User: The target is a bacterial GIY-YIG nuclease family protein, possibly a single domain of it: MSGERTRGVYVLWLEVSGEVRIGRLGRWRLDGGYAYVGSARGPGGFRRLQRHREVAEGRNPTRRWHIDFLLAVGAWRGAFILETDDPRMECRLARALAERLPPAIPRFGSSDCRCPTHLFAVPDVARFHRLIVELGLRPF

The starting binder is a nanobody: QVQLVESGGALVQPGGSLRLSCAASGFTVSRPAMRWYRQAPGKEREWVAGMNRVLGSISYEDSVKGRFTISRDDARNTVYLQMNSLKPEDTAVYYCNVMMYREYWGQGTQVTVSS

Structure prediction before any mutation:
């Protein structure tokens, strides 16, 4: 297991059911599994995933990022990481997911990137896991 | 059956060099992401270096950047970690790692950097 301060990129896997308001993106109806691409490039590294877990478990009321709104109402299924010092890897990972997974919400989590979205639907768990392995991510 | 076997760990003096090997069986090392980790006594296992062909990434932890090089030999189905300018803080058990449909680790090889 990587140390919590190690830096890189990640995919969060959530189950979300119902209508959710996502900041300025408005209201969206979600039902099923979703994959979110993020980066952990700050000095805390992958400790950001612990922070995300705290939001999901109701121990952190902050609503700073789009993902916070989903974390607050969704069920945490897991997180997968790629350790890297490459600043371009978040967008590269998002584009790789976009080739195989349907986009869920336009412009979700992609304000620092030209990607249409960093949130994707996961309709098939087995195919999602194969994609995660193919992309070289490992469980956090 | 997937198996990883590390070798090449030794006692070396500060400033020395060492090459670790991770011999793989049950899969071809050129396909999945391959990683090196290390664990010093009383510390958590930490990531050292990674090679991800699909996403086009060769990456290193800050403290080893410029000193360590990850590589592979497809003919021998082996991943290497070349370690130069070794320091006492590099003392650890070194592990290689692959994620297939589950995570696999080798048994580790001990590197000791000491006067």

Where do they meet?

Reply: The target presents a strand (I81 to E83), a loop (T84 to D86), a helical patch around M89 and R92, and the stretch from V133 to P139. Numbering is sequential along each chain, including the nanobody. All structures and binding outcomes here are computed, not measured. Each variant is compared with the reference, the best design so far.

User: What do A to Y at position 33 and V to K at position 54 do?

Reply: The variant underperforms in silico. In CDR1, Y33 rests on target G136 as alanine does. In CDR2, K54 keeps valine's contact with target L135 and adds a salt bridge to E134. Binder M99 loses target V133, but the contacts give no clear explanation.

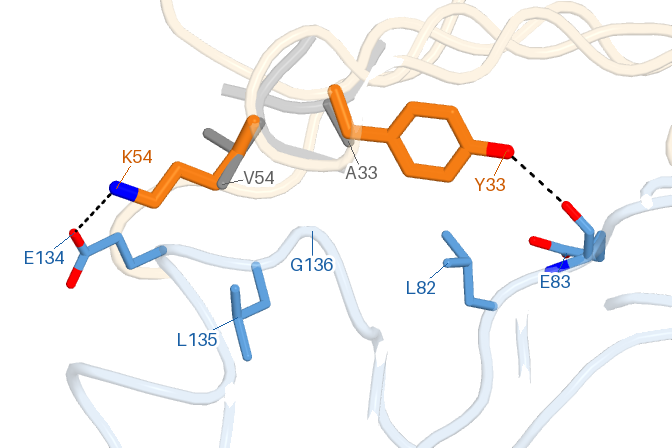
A to Y at position 33 and V to K at position 54 near target E134, L135 and G136, with old side chains gray, new ones orange and target residues blue. The close-ups each come from a single predicted structure, whose polar contacts are dashed; the text goes by what most predictions agree on, which may be fewer bonds.

User: How about V to A at position 54 and E to K at position 103?

Reply: Predicted affinity is much lower. A54 still touches target L135, but the charge reversal in CDR3 removes E103's salt bridge to target R138, the likelier cause.

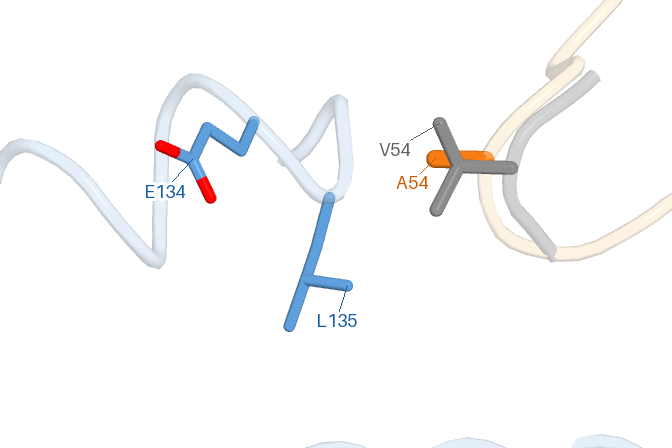
V to A at position 54, with target E134 and L135.

User: And S to F at position 57 with S to Q at position 59?

Reply: This CDR2 pair is predicted to be deleterious. F57 lies against target L82, T84 and M89, where serine makes little contact. Q59, however, loses serine's hydrogen bonds to target T84 and D85, which may outweigh that packing.

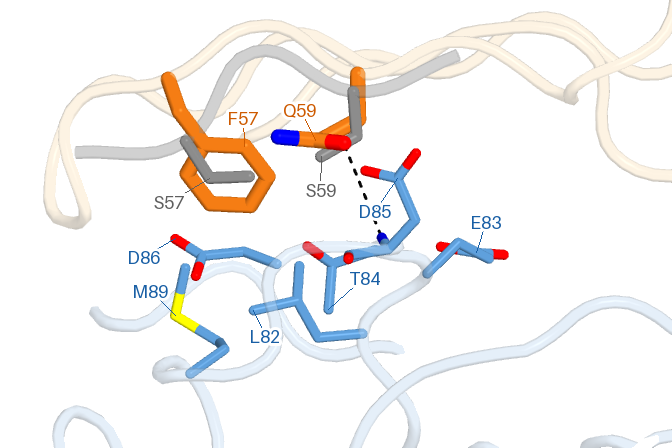
S to F at position 57 and S to Q at position 59, with target L82, T84, D85 and M89.

User: What about N to Y at position 52 and L to F at position 55?

Reply: The variant outperforms in silico and becomes the reference. In CDR2, Y52 keeps asparagine's contact with target L82 and trades a hydrogen bond to L135's backbone for packing and hydrogen bonding with E83. F55 extends leucine's contact with target M89 and L135 to L82, R92, L93 and A96. Both rings plausibly cover more nonpolar surface, so either could contribute.

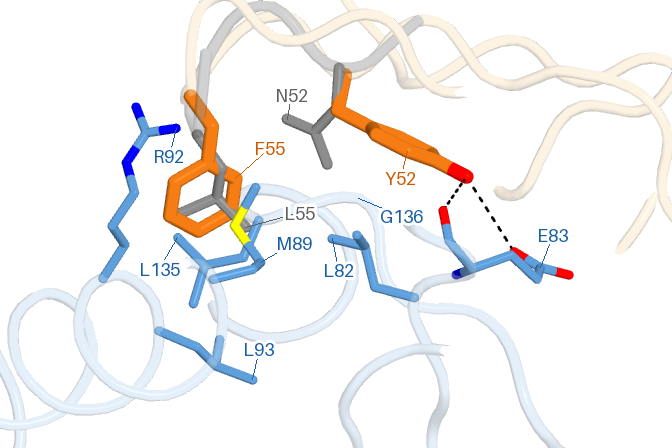
N to Y at position 52 and L to F at position 55, with target L82, E83, M89 and L135.

User: What follows from A to G at position 33 and Y to D at position 52?

Reply: Predicted affinity is far lower, and no reliable pose emerges. Glycine removes the methyl group beside target G136, while aspartate replaces the ring with a negative charge that may repel target E83.

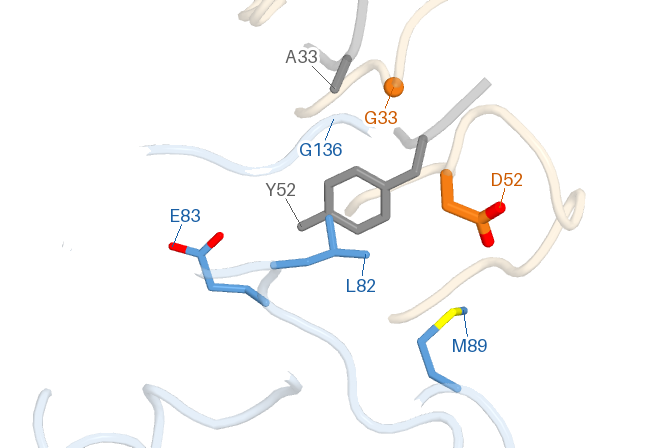
A to G at position 33 and Y to D at position 52, with target L82, E83 and G136.

User: And R to T at position 35 with V to F at position 54?

Reply: These are predicted to be strongly deleterious, leaving the binder's placement uncertain. In the reference, CDR1's R35 forms a salt bridge with target E83 and hydrogen bonds to the I81 and G136 backbones. Threonine is probably too short for that, and F54 might crowd target L135.

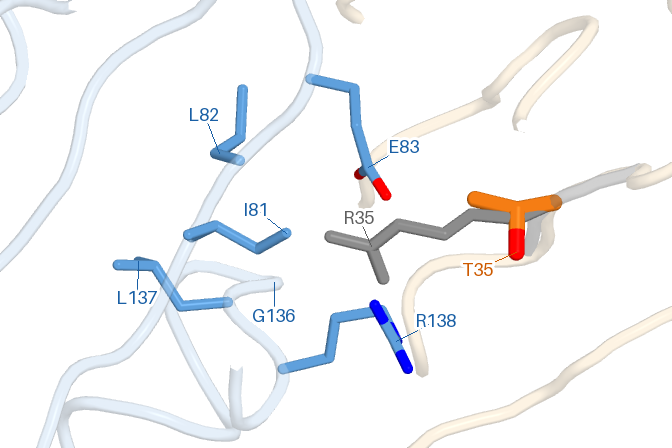
R to T at position 35, overlaid on the reference pose, with target I81, E83, G136 and R138.

User: How do R to K at position 35 and Y to S at position 52 fare?

Reply: They underperform badly in silico, without a dependable pose. Lysine keeps the charge facing target E83 but lacks arginine's branched hydrogen-bonding tip, and serine gives up the ring against target L82. Either could be responsible.

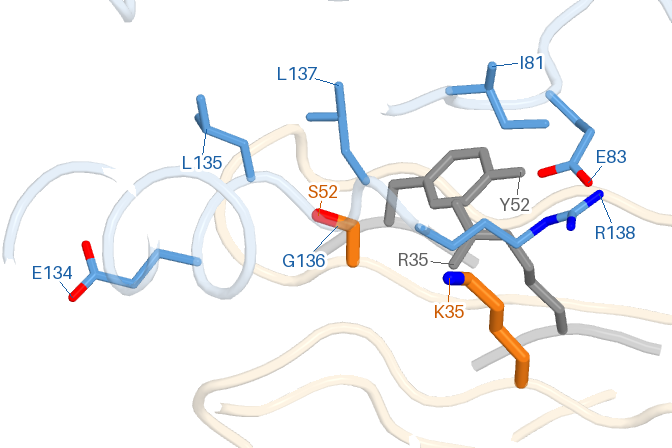
R to K at position 35 and Y to S at position 52, with target I81, E83 and G136.

User: What about A to V at position 33 and Y to N at position 52?

Reply: Predicted affinity is much lower. V33 still meets target G136, but the restored N52 only grazes target L82 and L135 and loses E83. That suggests tyrosine matters, although valine may share the blame.

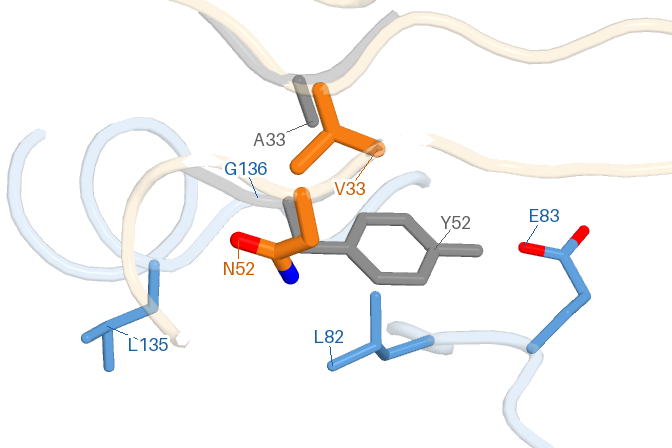
A to V at position 33 and Y to N at position 52, with target L82, E83, L135 and G136.

User: And Y to M at position 52 with N to D at position 97?

Reply: The variant underperforms in silico. Methionine preserves packing on target L82 but not tyrosine's bonds to E83, so nonpolar bulk may do only part of the job. In CDR3, D97 loses asparagine's faint contact with target R138, despite their opposite charges.

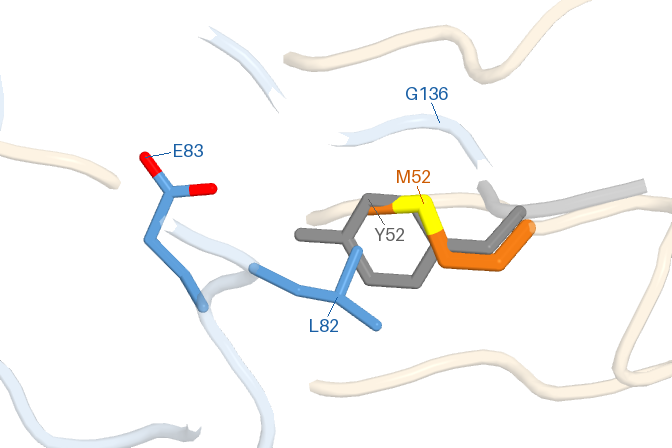
Y to M at position 52, with target L82, E83 and G136.

User: What do I to M at position 58 and S to K at position 59 do?

Reply: They are predicted to be strongly deleterious. In CDR2, M58 loses a marginal contact with target D85. K59 trades serine's hydrogen bonds to target T84 and D85 for a salt bridge with D86, but also approaches the positive R92, probably a poor exchange.

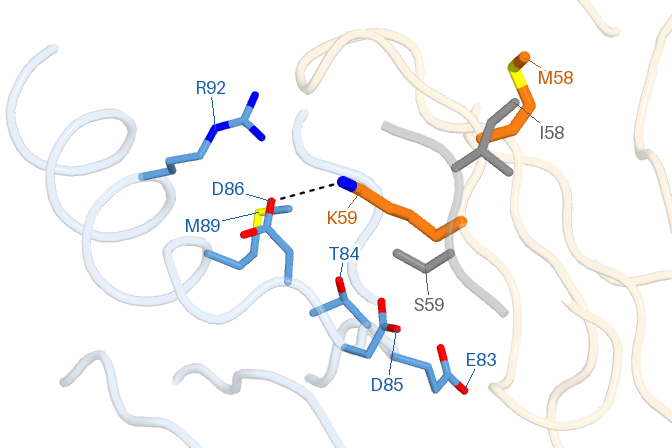
I to M at position 58 and S to K at position 59, with target T84, D85, D86 and R92.

User: How about V to L at position 54 and S to Y at position 59?

Reply: Predicted affinity is far lower, and the pose is unreliable. Both swaps add bulk, beside target L135 and T84 respectively, and tyrosine probably cannot reproduce serine's close hydrogen bonds.

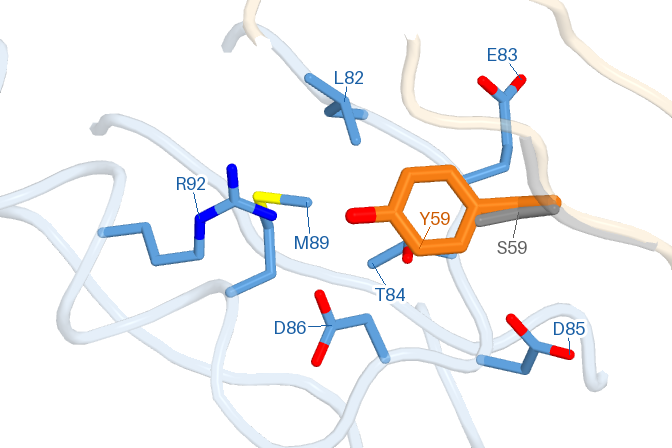
S to Y at position 59, overlaid on the reference pose, with target T84, D85 and D86.

User: And V to A at position 54 with M to L at position 100?

Reply: This pair is predicted to be beneficial and is carried into the reference. A54 keeps target L135 and lets go of E134, while CDR3's L100 only brushes target V133, as methionine does. These contacts do not explain the gain. Alanine's acceptability here does point to K103 as the problem in their earlier pairing.

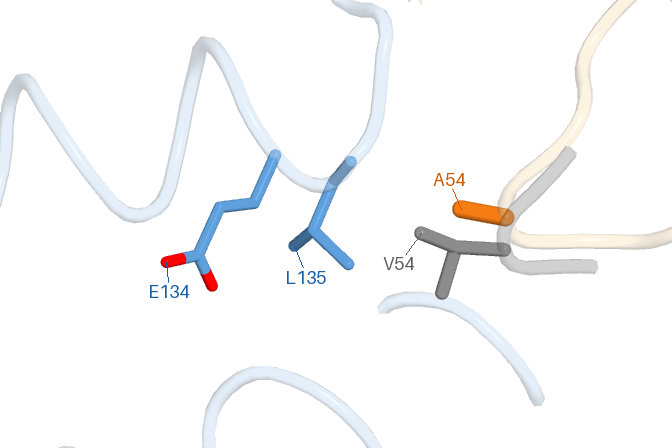
V to A at position 54, with target E134 and L135.

User: What about R to P at position 53 and F to L at position 55?

Reply: Predicted affinity is higher, making this the new reference. Neither residue at 53 holds a target contact. The restored L55 gives up target L82 but keeps M89, R92, L93 and L135. Binder G56 and S57 gain hydrogen bonds to target R92 and D86, while Y52 bonds to E83 only through that residue's backbone. Proline may favorably shape CDR2, though its effect is not isolated.

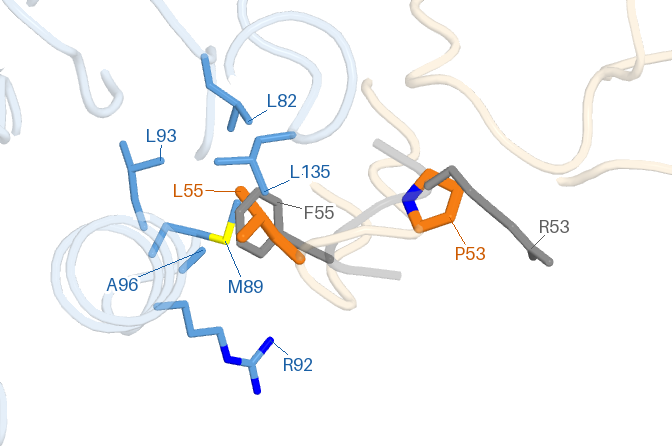
R to P at position 53 and F to L at position 55, with target M89, R92, L93 and L135.

User: And R to N at position 35 with L to S at position 100?

Reply: The variant underperforms severely in silico. Neither new residue keeps a steady target contact. Losing R35's links to target E83, G136 and R138 probably costs more than losing L100's light touch on V133.

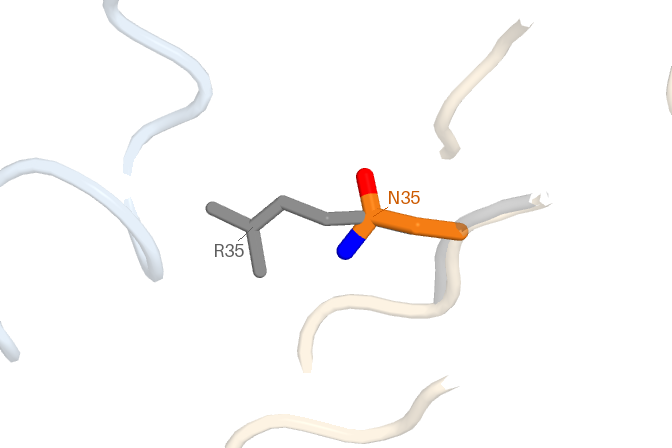
R to N at position 35, with the old binder overlaid on the new pose and no target residue near enough to draw.

User: How do R to Y at position 35 and L to F at position 100 fare?

Reply: Predicted affinity is much lower. F100 skims target V133 much as leucine does. Y35 retains the hydrogen bond to target G136's backbone but loses the E83 salt bridge and R138 packing, suggesting that this bond alone is insufficient.

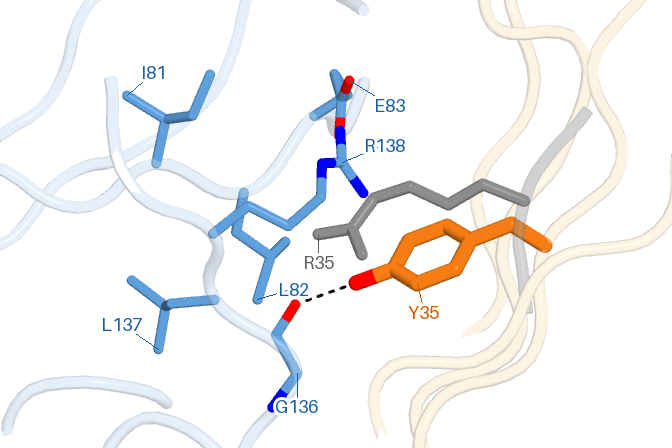
R to Y at position 35, with target E83, G136 and R138.

User: What about R to Q at position 35 and S to Y at position 59?

Reply: They are predicted to be strongly deleterious, with no trustworthy pose. Glutamine lacks the charge to pair with target E83, and tyrosine may crowd target T84, where serine hydrogen bonds.

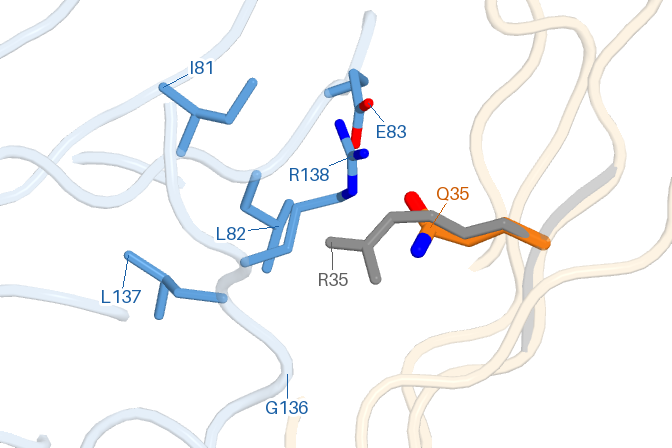
R to Q at position 35, overlaid on the reference pose, with target E83, G136 and R138.

User: And Y to I at position 52 with S to H at position 57?

Reply: Predicted affinity is far lower, and the binder has no convincing placement. Isoleucine's side chain cannot hydrogen bond to target E83, and histidine may not fit where S57 meets target D86 and M89.

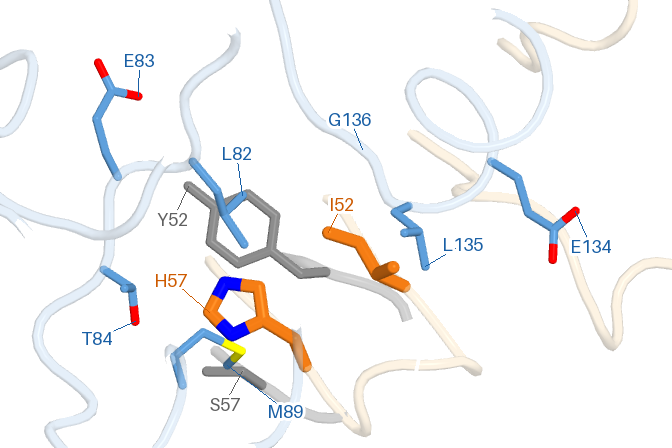
Y to I at position 52 and S to H at position 57, with target L82, E83 and M89.

User: What do S to R at position 59 and M to R at position 99 do?

Reply: The variant underperforms badly in silico, with an uncertain pose. R59 may be too long for serine's place on target T84. In CDR3, M99 lies against target R138 and P139, where a positive charge could be repelled.

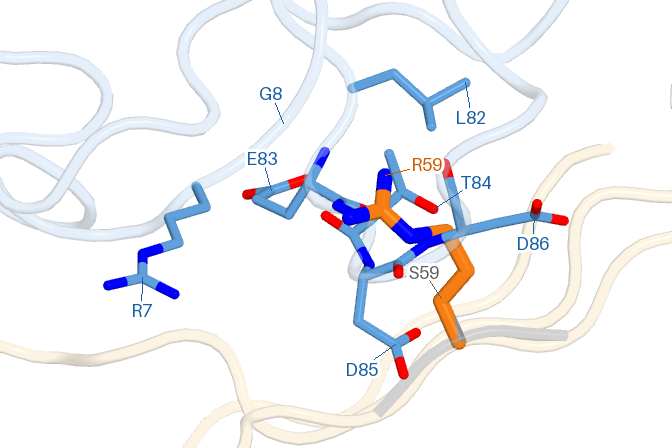
S to R at position 59, overlaid on the reference pose, with target T84, D85 and D86.

User: Which design comes out best, and what does this target want?

Reply: The best carries Y52, P53, A54 and L100, with a confidently modelled interface and much higher predicted affinity than the start. Its sequence is: QVQLVESGGALVQPGGSLRLSCAASGFTVSRPAMRWYRQAPGKEREWVAGMYPALGSISYEDSVKGRFTISRDDARNTVYLQMNSLKPEDTAVYYCNVMLYREYWGQGTQVTVSS

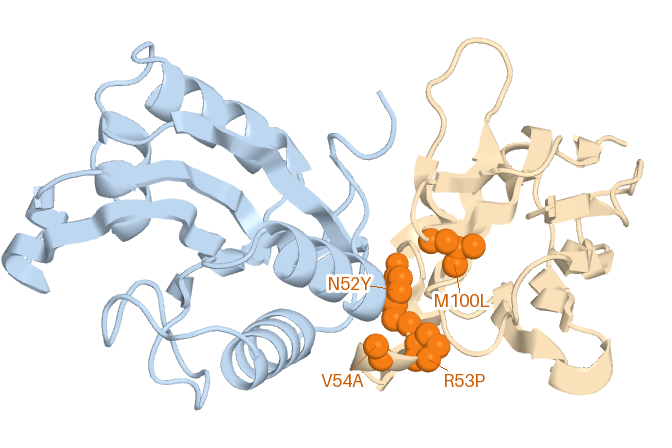
The final complex, with the target pale blue, the binder pale orange and side chains that differ from the start as orange spheres.

The predictions favor a binder that surrounds target E83 with arginine at 35 for a salt bridge, and with tyrosines at 37 and 52 for hydrogen bonds and packing. They favor leucine at 55 against the target's M89, L93 and L135 patch, small alanines at 33 and 54, and serines at 57 and 59 to bond with the target's T84 to D86 loop. Binder M99 and E103 suit target R138, supplying packing and an opposite charge. Framework W47 covers target T6, E83 and T84, while D62 and K65 pair with target R7 and D85, though no variant probes these.

Since all swaps come in pairs, individual effects remain inferences. The predictions argue against replacing binder R35 or Y52, enlarging positions 54, 57 or 59, or putting positive charge near target R138.